Interviewer: How does a nanobody grip a site where strands lie beside a helix, and exposed hydrophobic side chains are bordered by charged ones?

Designer: It has to cover nonpolar surface without stranding polar groups away from water. That is the problem posed by this target, a CinA C-terminal domain-containing protein from Actinomycetota. All structures and binding effects here are computed, not measured.

Interviewer: The target sequence is: MSQFVITKSVIKRLTKLNKTLSVAESITAGGIAEQLTRVPGSSKVFLGGVIAYSDEIKISQLLIIKSDLKKHTAVSEQVAIEMANNVRKKFKSDYAISTTGVAGPKKAYGQKVGTVWVGISSQKESFAIALALSGDREVIRHATITSALAALERTLKP

The starting nanobody, numbered sequentially rather than by an antibody scheme, is: QVQLVESGGGMVQPGGSLRLSCAASGFRFDLYDMSWVRRAPGKGPEWVSYINLIENTIDYADSVKGRFTISRDNAKNTLYLQMNSLKPEDTALYYCARGPVRGGQVLAGIWGQGTQVTVSS

Predicted complex (target, then binder):
């Protein structure tokens, strides 16, 4: 299943549900937003997002709790959930995705390269999914985008 | 209630094969990466294999590469481990886990009760 086919399905499902989406991207650095906006009609459902590439930006723009960053680091279940929740509130969207992780080439945050958390948030629930991806920096970033969109697509099942 | 139930273990001679199953319930199986972990007698947990939710990453411990195959059937909420060319050192209690395993720990902290595999002549 190609990344673009999954992305079209996400847009189609959001459109049918009359629901909106925002994103908080760290490791993917705008790649989810870029994929979403390739789909004609995406502006009806995709509202925008925040690229939160530093801890300072996570705090100032997503209001991530400083003590959670200290306790868990940016690459953690807790911070992924907060990023998704807070971008959803910031944009007043029905759903949100967040991504945070280690693309390499060196480990970071006490985590191996390929460690990724994907947050998903809606009114109904908020949770995060752990990934352990393989490959170089570009492969890991691409695989994160695909995995995050697939997880959202499956969350949106009729 | 989140539940993972392993089955398919047993006794087998060296060189034999077994297929392990892990039935998942109480959560949306197709949203999660899955792992197999084993615990040999007197040893700590050892990661065996991993499969991503869209199968874009499938990995194995060096000790099992070429002999074991992880797979999943999202329609049946089931994870599998096909184990071929079994060796005495593969004897262990085998667990499935929801999510990746790092340093013998399941990142999400959810795993089953295990199924025993014994490889002996």
């Amino acid at each position: 299943m190609s990344q673009f086919v999954i992305t079209k399905s996400v847009i189609k499902r959001l459109t049918k549900l009359n629901k909106t989406l925002s994103v908080a991207e760290s490791i993917t650095a705008g790649g989810i937003a870029e994929q979403l906006t390739r789909v004609p009609g995406s502006s009806k459902v995709f509202l925008g997002g925040v690229i939160a590439y530093s801890d300072e930006i996570k705090i100032s723009q997503l209001l991530i709790i400083k003590s959670d960053l200290k306790k868990h680091t940016a690459v953690s279940e807790q911070v992924a959930i907060e990023m998704a929740n807070n971008v959803r509130k910031k944009f007043k969207s029905d759903y949100a995705i967040s991504t945070t992780g280690v693309a390499g080439p060196k480990k970071a945050y006490g985590q191996k390269v390929g460690t990724v958390w994907v947050g998903i948030s809606s009114q109904k629930e908020s949770f995060a999914i752990a990934l352990a991806l393989s490959g170089d920096r570009e492969v890991i970033r691409h695989a994160t985008i695909t995995s995050a969109l697939a997880a959202l697509e499956r969350t949106l099942k009729p | 209630q989140v539940q993972l139930v392993e089955s398919g273990g047993g006794m087998v001679q060296p060189g034999g094969s077994l297929r392990l199953s892990c039935a998942a319930s109480g959560f949306r199986f197709d949203l999660y990466d899955m792992s197999w972990v084993r615990r040999a007698p007197g040893k700590g947990p050892e990661w065996v294999s991993y499969i991503n939710l869209i199968e874009n990453t499938i990995d194995y411990a060096d000790s099992v590469k070429g002999r074991f195959t992880i797979s999943r059937d999202n329609a049946k909420n089931t994870l599998y481990l096909q184990m071929n060319s079994l060796k005495p050192e593969d004897t262990a209690l085998y667990y499935c886990a929801r999510g990746p395993v790092r340093g013998g720990q399941v990142l999400a902290g959810i795993w089953g009760q295990g199924t025993q595999v014994t490889v002996s002549s």

What happens with the nanobody mutation Y50F?

Designer: Y50, in CDR2, rests against target A132 and hydrogen-bonds to its backbone. With phenylalanine, computed binding goes down sharply. No reliable pose emerges, though the missing hydroxyl suggests that losing the hydrogen bond matters here. The start remains the working design.

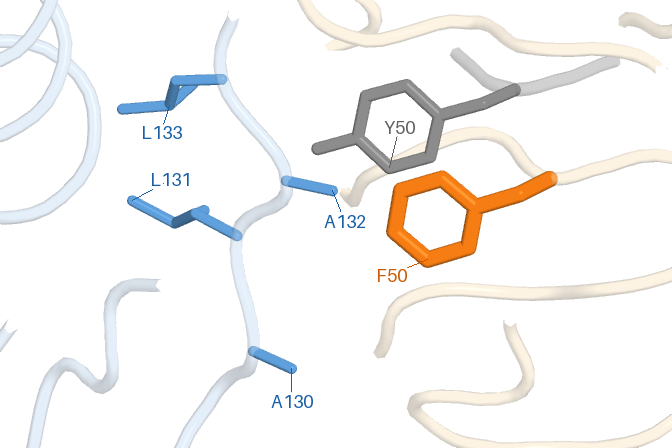
Y50F near target A130, L131, A132 and L133, with the old side chain gray, the new one orange and target residues blue. The close-ups each come from a single predicted structure, whose polar contacts are dashed; the discussion ignores those that don't recur across predictions.

Interviewer: What about I54L, also in CDR2?

Designer: I54 sits against target T146. The mutation is expected to help, and this candidate becomes the working design. L54 only grazes target T146, S147, A150 and R154, but binder R102 gains hydrogen bonds to target S134 and the A132 backbone. Meanwhile, binder D33 loses its packing against target L131, and binder Y50 lets go of A132, so its hydrogen bond is not always needed. The benefit may come from this wider rearrangement.

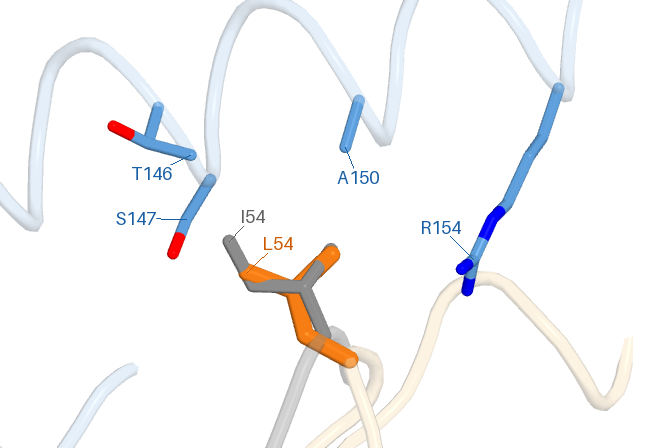
I54L beside target T146, S147, A150 and R154.

Interviewer: And R28N, in CDR1?

Designer: R28, initially salt-bridged to target E125, now just brushes E125 and T155. Asparagine is expected to hurt badly. Its placement is uncertain, but a short, neutral side chain presumably gives up the attraction to E125.

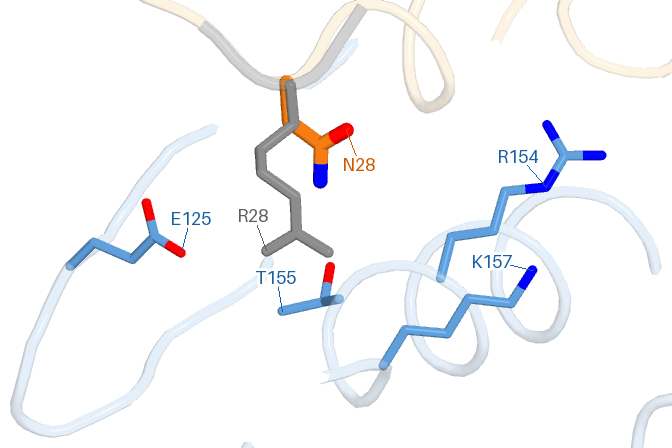
R28N laid onto the earlier design's pose, near target E125 and T155.

Interviewer: What does Q105W do in CDR3?

Designer: Q105 lies against target K112 and hydrogen-bonds to T115. Computed binding goes up, so W105 joins L54 in the working design. Tryptophan keeps both interactions and also reaches target G114, A132 and L133. Its indole probably suits this spot by covering more surface while still offering a hydrogen-bond donor.

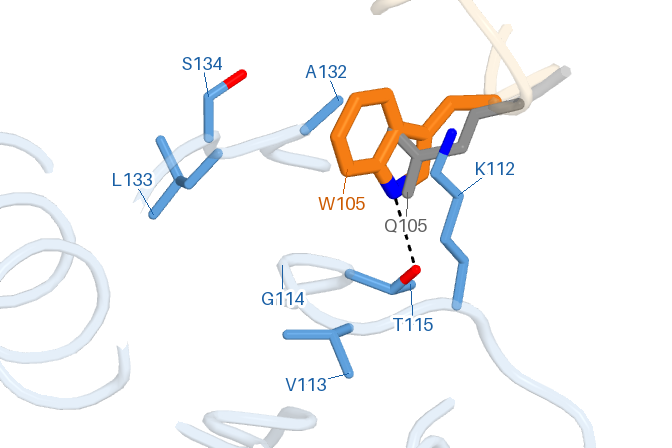
Q105W among target K112, G114, T115, A132 and L133.

Interviewer: How does D30W fare?

Designer: D30, in CDR1, leans on target R154 and hydrogen-bonds to it through its own backbone. Computed binding drops steeply, leaving no trustworthy pose. Tryptophan may crowd that backbone contact, and it removes a negative charge beside the arginine.

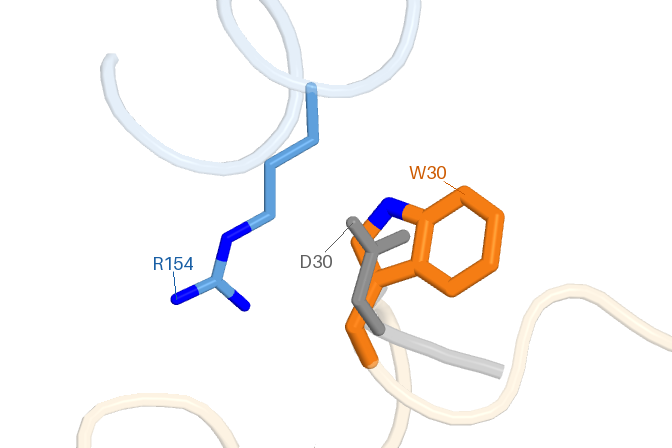
D30W next to target R154.

Interviewer: What about W105P?

Designer: W105 spans target K112, G114, A132 and L133 and hydrogen-bonds to T115. Proline is expected to hurt greatly. The complex is too uncertain to read, but proline lacks both the broad ring and the donor, and may distort CDR3.

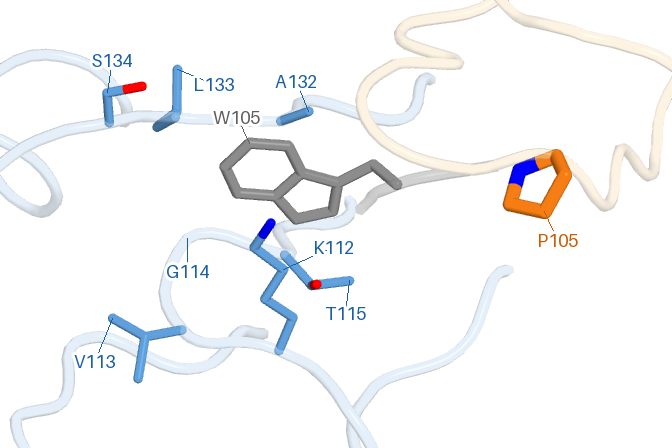
W105P laid onto the earlier design's pose, near target K112, T115 and A132.

Interviewer: And D33I, in CDR1?

Designer: D33 only skims target A130, L131 and A132. Computed binding goes far down, with no dependable pose. Such light contacts do not explain the loss; aspartate might support the binder's own loop structure.

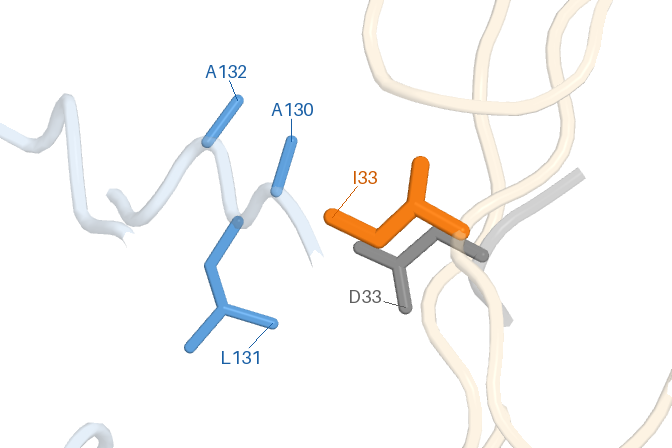
D33I beside target A130, L131 and A132.

Interviewer: How does the L31Y candidate compare?

Designer: L31, in CDR1, nestles between target F127 on a strand and A151 and R154 on the helix. Tyrosine is expected to hurt severely. Its contacts cannot be assigned, but a long, rigid aromatic side chain may fit this space poorly.

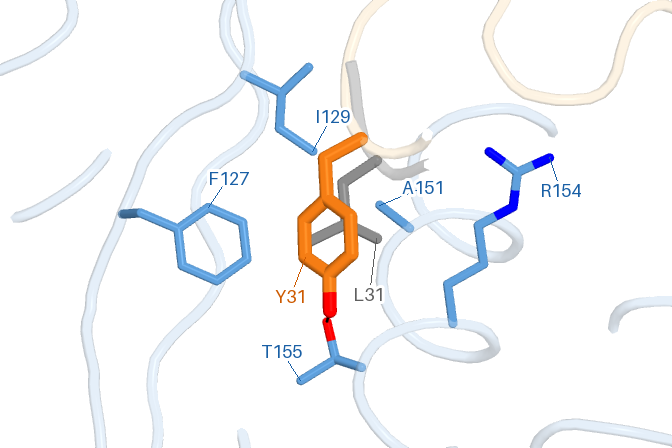
L31Y among target F127, A151 and R154.

Interviewer: What follows from L107S?

Designer: L107, in CDR3, covers target T115 and A130. There is a large fall in computed binding, and the binder's position becomes unclear. Small, polar serine probably cannot replace leucine's nonpolar contact with these strands.

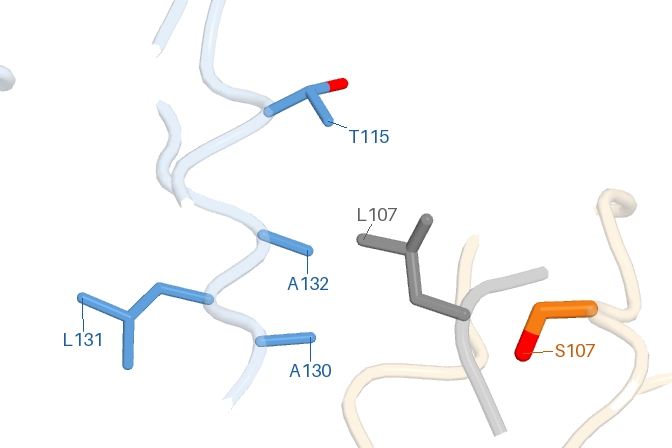
L107S laid onto the earlier design's pose, near target T115 and A130.

Interviewer: Back at binder position 33, what about D33F?

Designer: The aspartate lightly contacts target A130, L131 and A132. Computed binding goes down heavily. F33 does settle against L131 and A132, but binder R102 loses its hydrogen bond and packing with A132, and binder W105 loses target L133. A hydrophobic replacement here seems to disturb CDR3, costing more than the local contact earns.

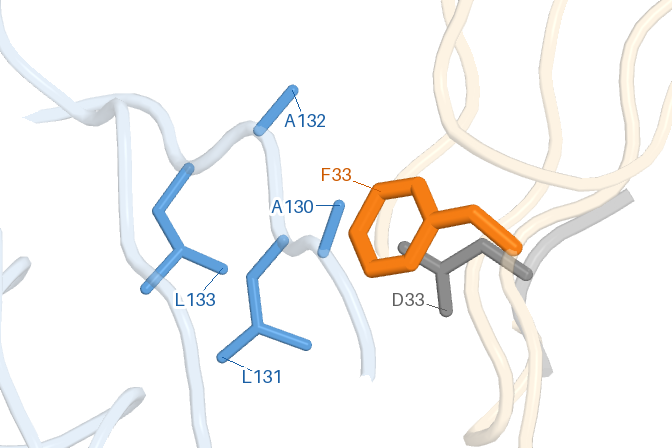
D33F beside target A130, L131, A132 and L133.

Interviewer: And L53E, in CDR2?

Designer: L53 hydrogen-bonds through its backbone to target R154. Glutamate is expected to hurt a great deal, and gives no convincing pose. Despite the nearby arginine, its charge would probably face nonpolar target residues I129, L131 and A150, where shedding water is costly.

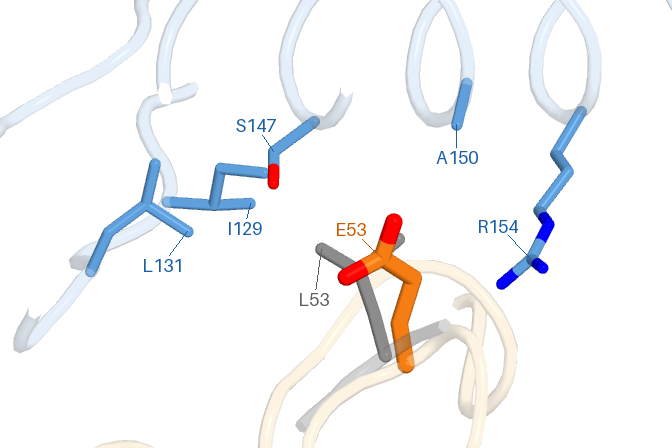
L53E laid onto the earlier design's pose, near target I129, L131, A150 and R154.

Interviewer: What does W105D do?

Designer: W105 has its hydrogen bond to target T115 and its contacts with K112, G114, A132 and L133. Computed binding plunges, and the arrangement is unresolved. Aspartate could in principle pair with K112, but that apparently cannot replace the surface tryptophan covers.

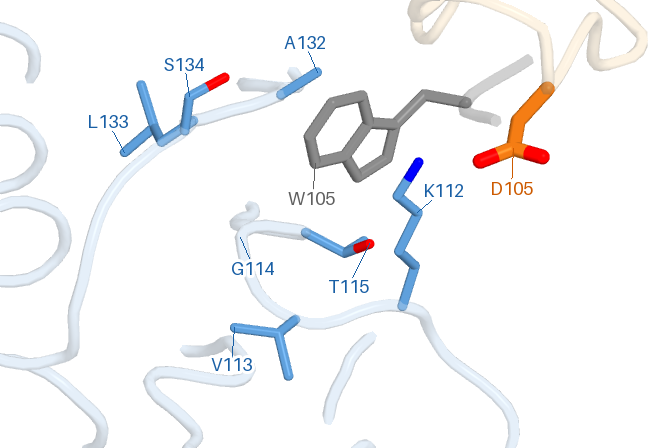
W105D laid onto the earlier design's pose, near target K112, T115 and L133.

Interviewer: How about R28Q?

Designer: In the current working design, R28 forms a salt bridge with target E125. Glutamine is expected to hurt substantially. There is no secure pose to inspect, but two neutral amides faring poorly suggests that arginine's charge, its reach or both matter.

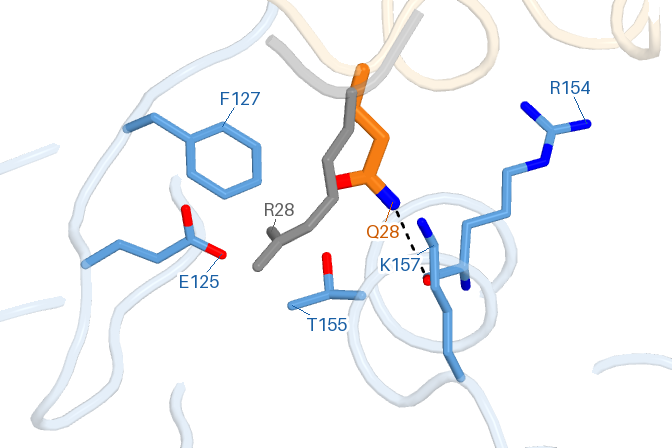
R28Q near target E125, F127 and T155.

Interviewer: What happens with L53F?

Designer: L53 offers its backbone hydrogen bond to target R154. Phenylalanine is expected to help, and enters the working design. It keeps that bond while contacting target I129 and L131 on the strand and S147, A150, A151 and R154 on the helix. The ring likely fills a largely nonpolar groove between them, which would also account for the glutamate result.

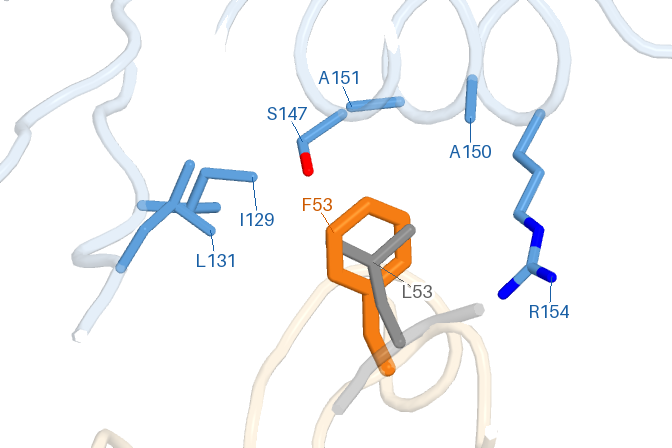
L53F among target I129, L131, S147, A150, A151 and R154.

Interviewer: And P100F, in CDR3?

Designer: P100 lies along target A130, L131 and A132. Computed binding goes down by a wide margin, without a credible pose. Compact proline may hold the loop close to the strand, where phenylalanine would add bulk and loosen the backbone.

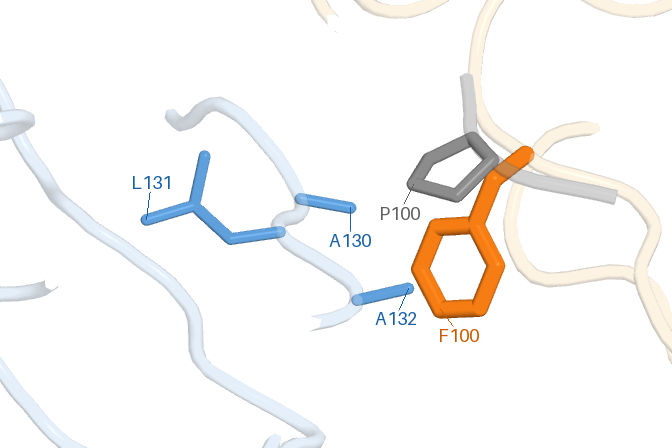
P100F beside target A130, L131 and A132.

Interviewer: How does L31F fare?

Designer: L31 touches target F127, A151 and R154. This mutation is expected to hurt considerably. F31 keeps those partners and adds target T155, so the contacts alone do not explain the loss. Together with tyrosine, it suggests that aromatic shape is unwelcome, with or without a hydroxyl.

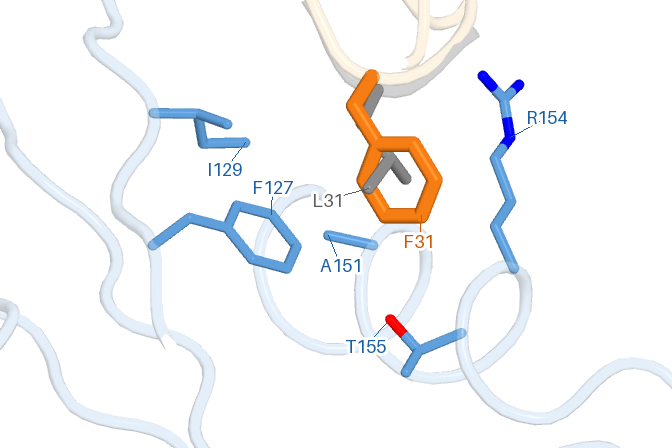
L31F among target F127, A151, R154 and T155.

Interviewer: What about L31I?

Designer: Starting from the same leucine contacts with target F127, A151 and R154, computed binding is essentially unchanged, and the working design keeps L31. Isoleucine retains those partners and picks up target I129, which binder F53 loses, while binder R28 gains contact with target T155. It looks like an even trade between similarly sized aliphatic residues.

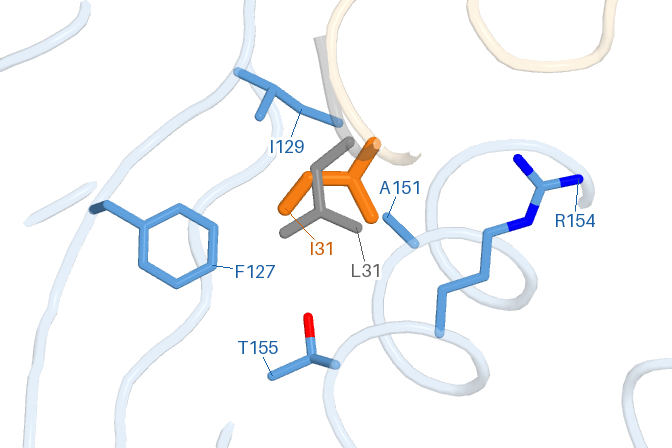
L31I among target F127, I129, A151 and R154.

Interviewer: Which candidate ranks highest overall?

Designer: The one carrying I54L, Q105W and L53F. Its computed binding is far above that of the start, and its interface is predicted with confidence.

Its sequence is: QVQLVESGGGMVQPGGSLRLSCAASGFRFDLYDMSWVRRAPGKGPEWVSYINFLENTIDYADSVKGRFTISRDNAKNTLYLQMNSLKPEDTALYYCARGPVRGGWVLAGIWGQGTQVTVSS

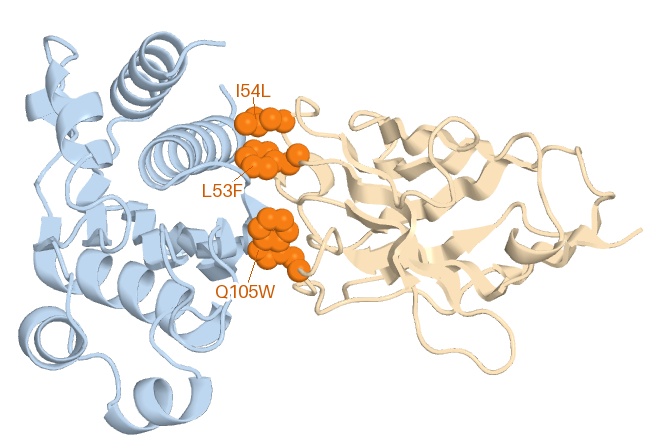
The whole final complex, with the target pale blue, the binder pale orange and the side chains changed by L53F, I54L and Q105W as orange spheres.

Interviewer: So what does this target want from a binder?

Designer: The predictions favor two aromatic anchors on the binder: F53 between the target's strand and helix, and W105 against target K112 and A132, with a hydrogen bond to T115. Around them, they favor leucine or isoleucine at binder position 31, leucine over isoleucine at 54, and P100 and L107 against the strands. On the polar side, they favor keeping binder R28 opposite target E125, binder D30 beside target R154, and binder R102 within reach of the target's A132 backbone.

They disfavor aromatics at binder positions 30, 31 and 100, hydrophobic replacements at 33, acids at 53 or 105, proline at 105, neutral amides at 28 and serine at 107. Removing the hydroxyl of binder Y50 is also disfavored, at least in the starting design. Extra bulk appears to pay only where the target has room for it and the neighboring contacts survive.